Engineer: The binder covers a surface where a target strand runs beside a helix, with another helix and some loops nearby. The target is an ATP-grasp protein from Terriglobia, annotated as an ATP-dependent carboxylate-amine ligase domain protein, and this may be just one domain of it.

Target sequence: MTILCIASYEKGHEFLRESKRQGSTVVLLTSLSLRDKAQWPLESIDEVFYMPDDHHHWDLPQTLNAVSYLARTRDFERIVPLDDFDVEVAAALREHLRVPGMGETTARRCASTCACREWARPRPTTFATSWPCG

Starting minibinder, 91 residues: MSRSLVARVDEPGVSSRRLRAIMDRLRAELPDHAVFLRDDEDGPLIYVADDDARGDPDAAADSVEERLRVRAEVVDMPERGEAEIVLRAAA

The two are predicted to dock like this:
């Protein structure tokens, strides 16, 4: 099983480790700005790809093209966001590549729950996974 | 059948800052392509992907050489459906 993991911020280390432990091929797509800073668990990641980013933001058409290219030689059975900021990108990728998965329902539910989201601002001290608005 | 461009940076110890500069120039010169990076055993690879995959690798290599002031060589990779552009610092 090959899992494409989407991480514009440095999150999801335990997911990467667990995916590898379960025998998956782990492919990480992350931000270029993290290349020299992040401490990714490289032993648990089979391939790392870096999108050129503007403060962790990726151009969506370019992201779709990049992953479509990678999918020509790779069977991404799952495309999973590692952080709340990646939910919409992961959903767009799954829809574009026609990859079924739990992320489509989760992405739609998360977007509805986080209706007060303003992506350009740092999140307050409230954790994104449990509180849509303060 | 289409081919995608792959640009290999043949520069030992190339910094992330220089890689980003090269990638930013590629994005500016090739706005219809997606530019992204992979770390490989032989060094960083800059992918220049076209969803339509109608690129002319020789024309792209010439443009990259002229605009980025690097040496670029096209190498066919038919087993991967790719044409690789090897980039070297202009000496």
């Amino acid at each position: 099983m090959t899992i494409l993991c989407i991480a514009s911020y440095e999150k999801g280390h335990e997911f990467l480790r667990e995916s590898k432990r379960q025998g998956s091929t782990v492919v990480l797509l992350t931000s270029l700005s993290l290349r020299d800073k992040a401490q990714w668990p490289l032993e648990s990641i089979d391939e790392v790809f870096y999108m050129p980013d503007d403060h962790h933001h990726w151009d969506l058409p370019q992201t779709l093209n990049a992953v479509s290219y990678l999918a020509r030689t790779r069977d991404f059975e799952r495309i999973v966001p590692l952080d709340d900021f990646d939910v919409e990108v992961a959903a767009a990728l799954r829809e574009h590549l026609r990859v079924p998965g739990m992320g489509e329902t989760t992405a739609r539910r998360c977007a509805s729950t986080c209706a007060c989201r303003e992506w350009a601002r740092p999140r307050p001290t409230t954790f994104a996974t449990s509180w849509p608005c303060g | 059948m289409s081919r995608s461009l792959v640009a290999r940076v043949d520069e030992p110890g190339v910094s992330s800052r220089r890689l980003r500069a090269i990638m930013d120039r590629l994005r500016a010169e090739l706005p219809d392509h997606a530019v992204f990076l992979r770390d490989d055993e032989d060094g960083p690879l800059i992918y220049v992907a076209d969803d339509d995959a109608r690129g002319d690798p020789d024309a792209a290599a010439d443009s990259v050489e002229e605009r980025l002031r690097v040496r670029a060589e096209v190498v066919d990779m038919p087993e991967r459906g790719e044409a690789e552009i090897v980039l070297r610092a202009a000496a």

How do they meet?

Analyst: The binder's second strand pairs with the target's strand at Y50, its first helix lies against target L32 and P52, and its sheet faces target A66, Y69 and L70. All structures and effects on binding here are computed, not measured.

Engineer: Each step is compared with the best design so far. What does M23F do?

Analyst: It ranks far lower. In the binder's first helix, methionine rests against target L32 and P52, and phenylalanine keeps those partners. The contacts don't explain the drop, though a rigid ring may fit poorly where a flexible chain can adapt.

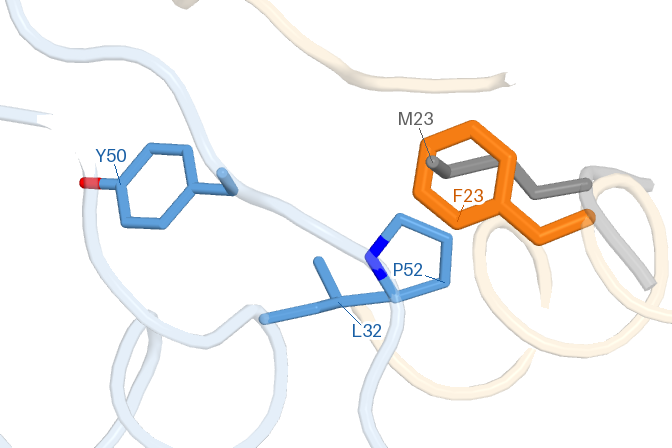
M23F beside target L32, Y50 and P52, with the old side chain gray, the new one orange and target residues blue. Throughout, dashed lines are the polar contacts of just the one model drawn; a bond that most other predictions lack is treated as absent in the text.

Engineer: And Y47M, on the binder's third strand?

Analyst: The ranking hardly moves, so tyrosine stays. Both side chains lie against target Y69, suggesting that this contact doesn't require an aromatic ring.

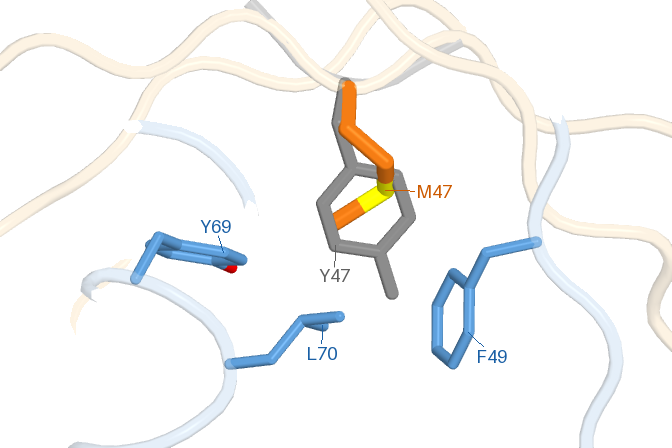
Y47M with target F49, Y69 and L70.

Engineer: What about L19F+D32V+D50E?

Analyst: The predicted effect is strongly negative. Binder L19, in the first helix, and loop residues D32 and D50 only graze target R35, N65 and R72, respectively. Their replacements make no lasting contact, and binder A49 loses target Y69. No single swap can be blamed.

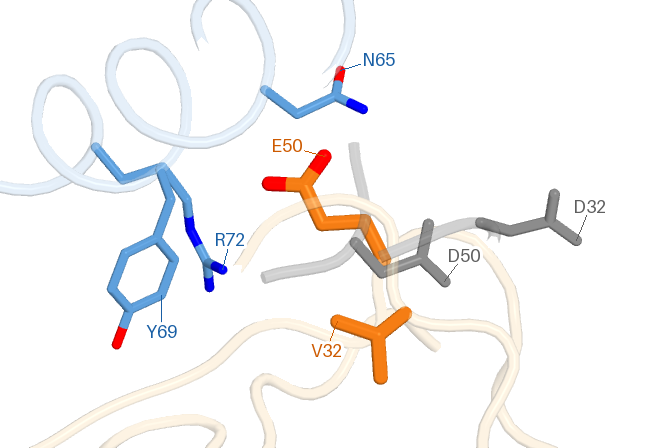
D50E and D32V with target N65, Y69 and R72.

Engineer: How does Y47W compare?

Analyst: It is a poorer predicted binder. Tryptophan still meets target Y69, as tyrosine and methionine do, so the larger ring may simply be harder to accommodate.

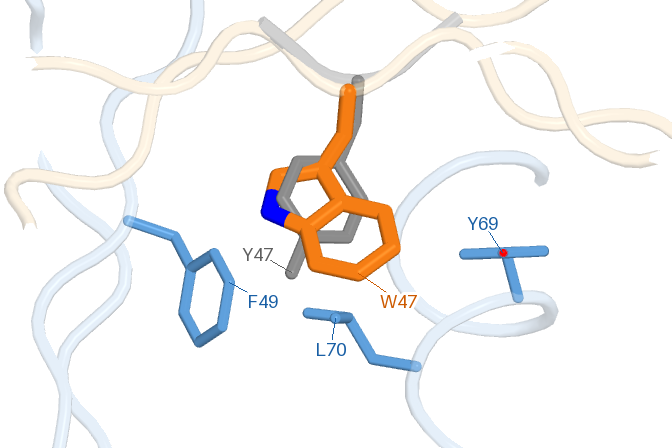
Y47W with target F49, Y69 and L70.

Engineer: What comes of S16A+R20Q+V64L?

Analyst: This ranks higher and becomes the best design so far. In the first helix, S16 hydrogen-bonds to target R35 and D36, while alanine bonds only to D36, through backbone. Q20 keeps arginine's contact with target L32 and its bond to the D53 backbone, and adds P52. Position 64, in the second helix, has no stable target contact either way.

Binder V14 gains a backbone hydrogen bond to target R35, and binder L19 settles against L32 and R35, though some packing elsewhere is lost. The helix may seat better, but the credit belongs to the set.

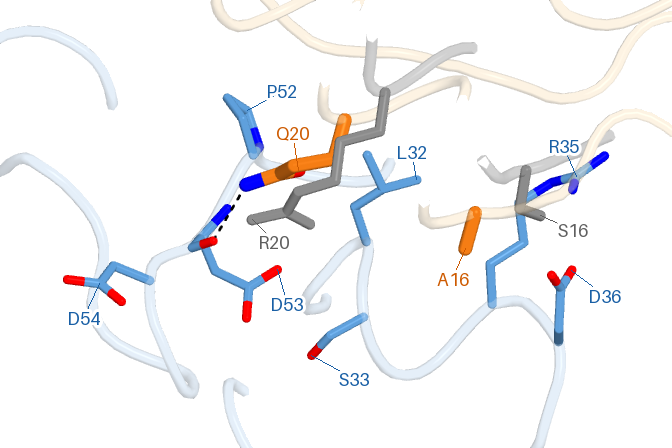
R20Q and S16A with target L32, R35, D36, P52 and D53.

Engineer: With those carried forward, what does S4D do?

Analyst: Predicted binding is essentially unchanged, and serine stays. On the first strand, aspartate keeps the hydrogen bond to target Y69 and adds a salt bridge to R72. Binder D51 loses its own bridge to R72, so this looks like a trade.

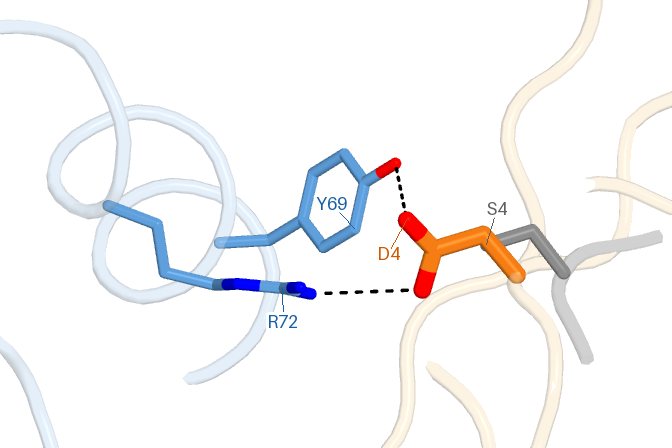
S4D with target Y69 and R72.

Engineer: And A16K?

Analyst: It is predicted to destabilize the complex. Lysine replaces the backbone bond to target D36 with a salt bridge, but brings its positive charge near target K37. Binder V14 and L19 also lose their recent contacts. A long, charged chain may unsettle this part of the helix.

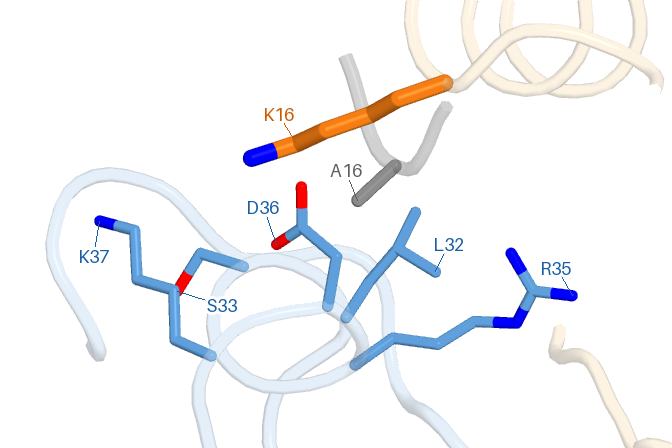
A16K with target R35, D36 and K37.

Engineer: What happens with F36G, on the second strand?

Analyst: Predicted binding diminishes sharply. Phenylalanine fills a hydrophobic patch of target F49, A66, Y69 and L70, whereas glycine merely brushes Y50. Binder Y47 picks up A66 and L70, but binder R38 loses its salt bridge to E47. Removing the ring probably leaves a hollow, and glycine may also loosen the strand.

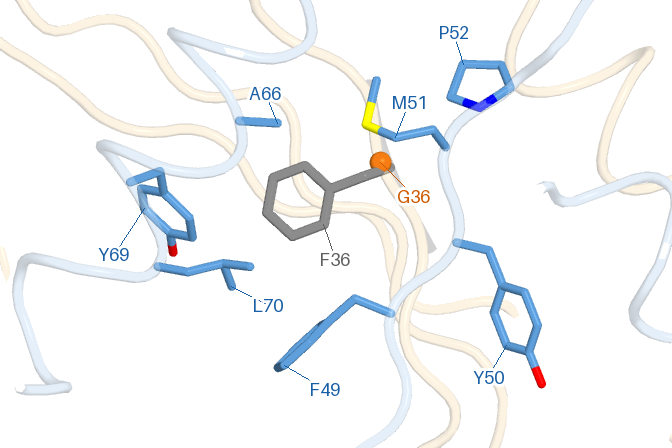
F36G with target F49, A66, Y69 and L70.

Engineer: And A34N, on the same strand?

Analyst: That ranks lower. Alanine nestles against Q62, N65 and A66 on the target helix, while asparagine keeps only N65. Binder H33 also loses a backbone bond to Q62. The spot seems too tight for a larger, polar group.

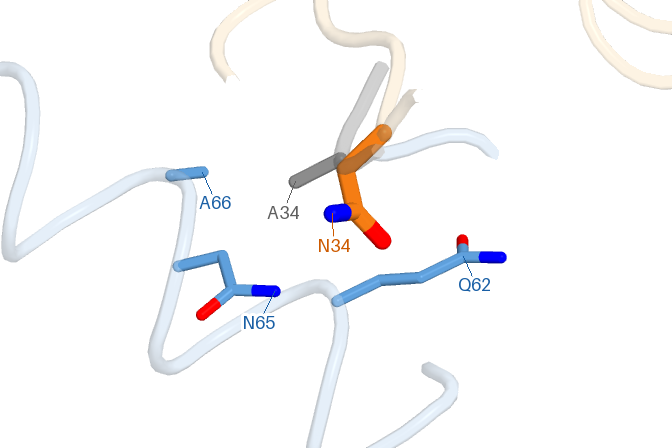
A34N with target Q62, N65 and A66.

Engineer: How does L37I fare?

Analyst: It is a much poorer predicted binder. Isoleucine retains leucine's packing and backbone pairing with target Y50, and even reaches L32. The H33 bond to target Q62 goes, but the contacts hardly account for such a fall. Branching next to the backbone may fit badly here.

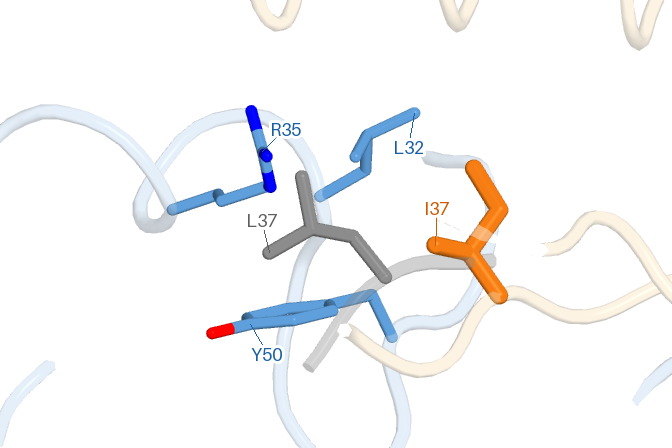
L37I with target L32, R35 and Y50.

Engineer: What about S15N+Q20M+R27H?

Analyst: The predicted effect is about neutral, and the set isn't kept. Loop position 15 skims target R35 and D36 either way. M20 trades the hydrogen bond to target D53 for packing, while H27, further along the helix, touches Q62 but loses arginine's bond to it and its contact with P52. New contacts elsewhere, including binder A16 and M23 against target L32, may compensate.

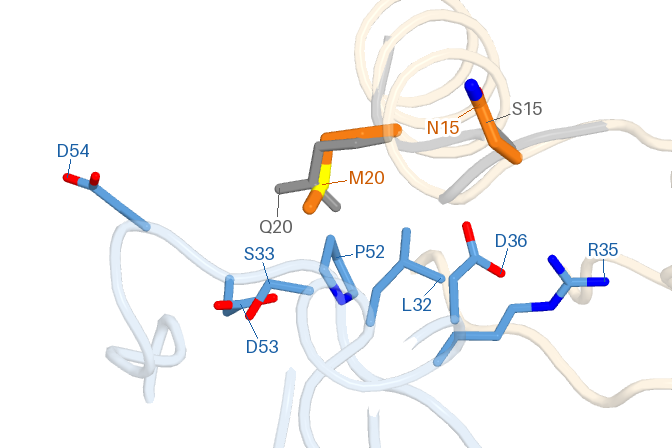
Q20M and S15N with target L32, R35, D36, P52 and D53.

Engineer: And S4W+S15N+F36M?

Analyst: Together they are predicted to diminish binding. W4 keeps the hydrogen bond to target Y69 and also leans on it, and N15 remains peripheral. M36 holds target A66 and L70 but lets go of F49 and Y69. Losing those ring contacts is a plausible cause, though this step doesn't isolate it.

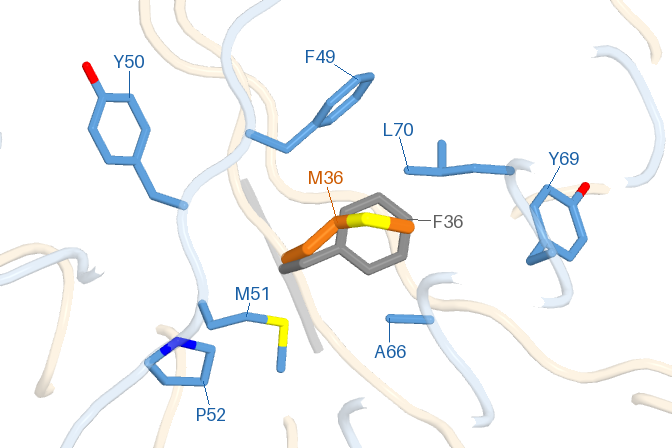
F36M with target F49, A66, Y69 and L70.

Engineer: What does V14T+A16P+L37Y give?

Analyst: A far lower rank. In the loop, T14 loses valine's backbone bond to target R35, and P16, lacking a backbone NH, only grazes D36. Y37 stays paired with target Y50 and adds L32 and R35, while binder L19 loses both. Tyrosine may crowd the helix, but any of these swaps could contribute.

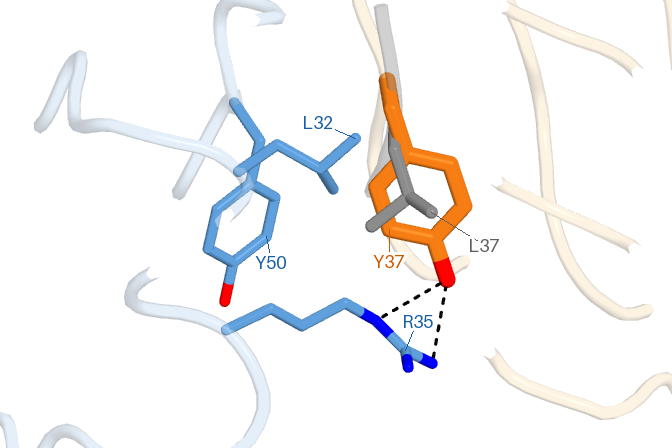
L37Y with target L32, R35 and Y50.

Engineer: How about A16R?

Analyst: The predicted effect is negative. Arginine lies against target L32 and S33 instead of bonding to D36. Hydrogen bonds from binder V14 to R35 and binder Q20 to D53 disappear. As with lysine, a long positive chain seems ill suited beside target R35 and K37.

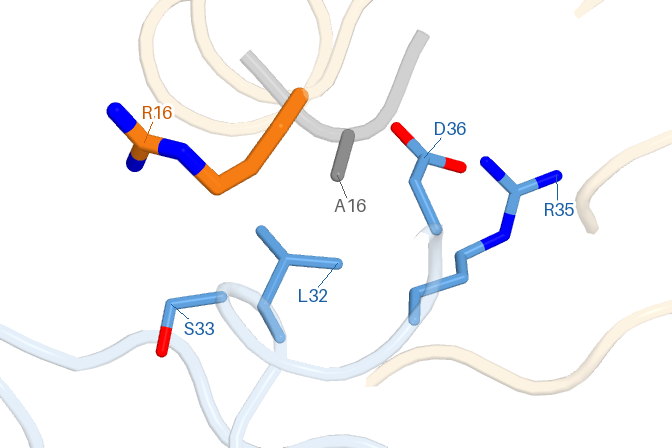
A16R with target L32, S33, R35 and D36.

Engineer: And A16V?

Analyst: It ranks about level, so alanine stays. Valine gives up the backbone bond but sits against target L32 and D36. The V14 bond to target R35 goes here too, so that loss alone is unlikely to explain lysine and arginine. Compact, uncharged residues appear to be tolerated.

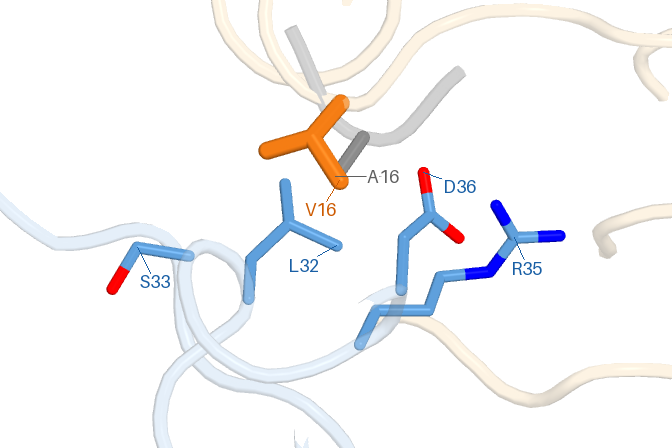
A16V with target L32, S33, R35 and D36.

Engineer: What does L5F do, on the first strand?

Analyst: It is predicted to boost binding and is carried forward. Neither residue has a lasting target contact, and binder S4 loses its hydrogen bond to Y69, so the contacts don't explain the gain. An effect on the binder's own packing is possible.

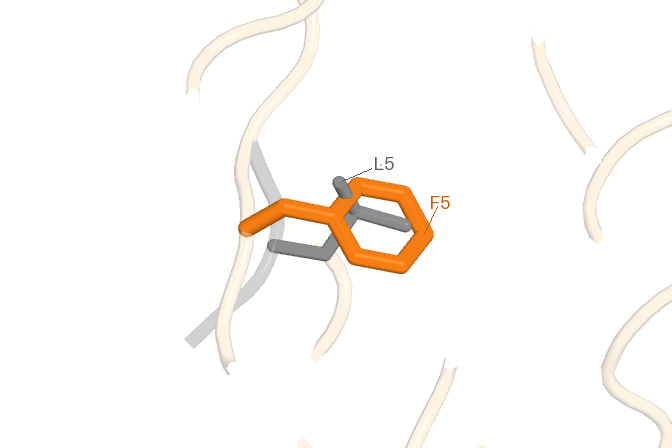
L5F with the old binder laid onto the new pose and no target residue near enough to draw.

Engineer: What about M23A+P31E+F36S?

Analyst: This is predicted to destabilize the complex greatly, and the binder can't be placed reliably. Beforehand, M23 touches target P52, loop residue P31 skims Q62, and F36 covers the hydrophobic patch. Stripping those large nonpolar side chains could explain it, but the new contacts are unknown.

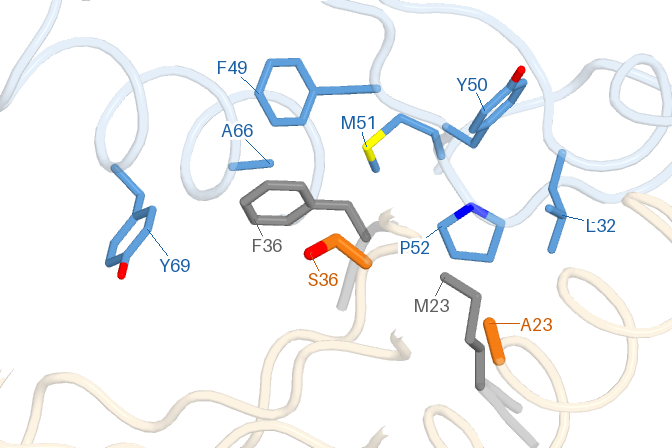
F36S and M23A, with the variant laid onto the earlier design's pose, near target F49, P52, A66 and Y69.

Engineer: And M23Y?

Analyst: It ranks far lower. Tyrosine still meets target P52, but binder Q20 loses its bond to the D53 backbone, and binder R27 loses P52 and its bond to Q62. Taken with phenylalanine, this suggests that a ring here disturbs the helix's fit.

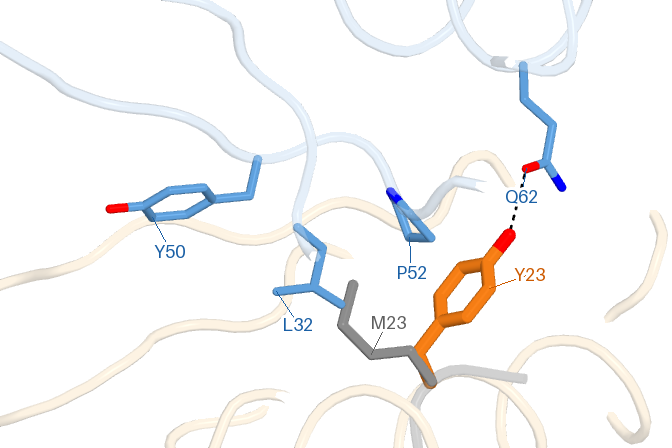
M23Y with target L32, Y50, P52 and Q62.

Engineer: How does A16L+V35R+R38E fare?

Analyst: It is a far poorer predicted binder, with no trustworthy placement. Beforehand, A16 bonds to target D36, while on the second strand V35 brushes P52 and R38 rests on F49 and bridges to E47. Glutamate could repel E47, despite target R74 nearby, but its share can't be separated from the other swaps.

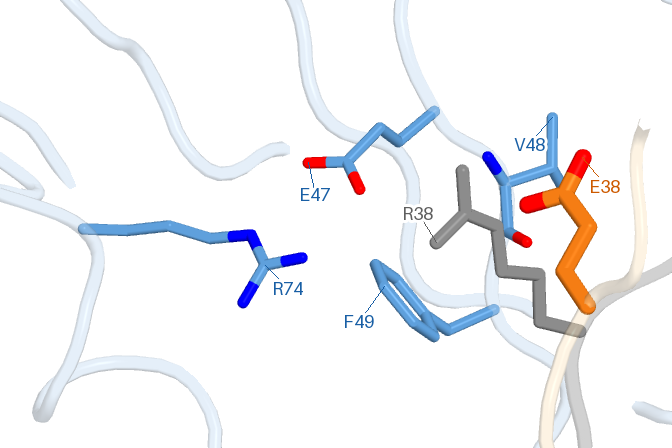
R38E, with the variant laid onto the earlier design's pose, near target E47, F49 and R74.

Engineer: Which design comes out best overall?

Analyst: The one carrying L5F+S16A+R20Q+V64L, which ranks far above the start and has a confidently predicted interface.

Final sequence: MSRSFVARVDEPGVSARRLQAIMDRLRAELPDHAVFLRDDEDGPLIYVADDDARGDPDAAADSLEERLRVRAEVVDMPERGEAEIVLRAAA

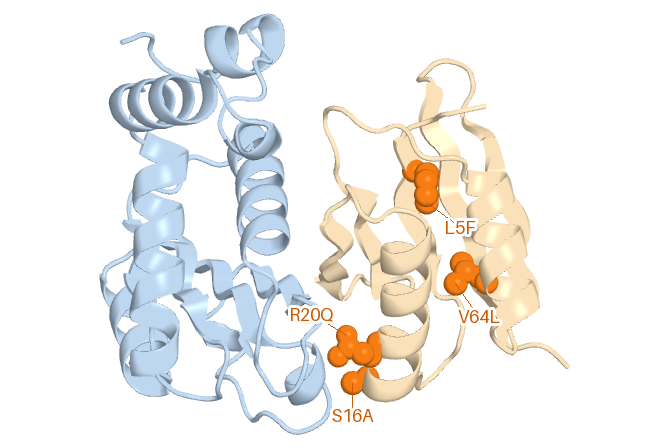
The whole final complex, with the target pale blue, the binder pale orange and side chains that differ from the start as orange spheres.

Engineer: So what does this target want from a binder?

Analyst: The predictions favor a strand paired with target Y50, carrying leucine at 37, a small alanine at 34 against the target helix, and phenylalanine at 36 over target F49, A66, Y69 and L70. Salt bridges flank this core, from binder R38, D39 and D51 to target E47, R35 and R72, though none is tested alone.

On the binder's first helix, they favor a compact, uncharged residue at 16 and flexible methionine at 23, with L19 and Q20 covering target L32. Tyrosine or methionine serves at 47, and phenylalanine is favored at 5, away from the interface.

They disfavor rings at 23, long positive chains at 16, asparagine at 34, glycine at 36, isoleucine at 37 and tryptophan at 47. An added contact or salt bridge is no guarantee of better predicted binding, since neighboring contacts often give way.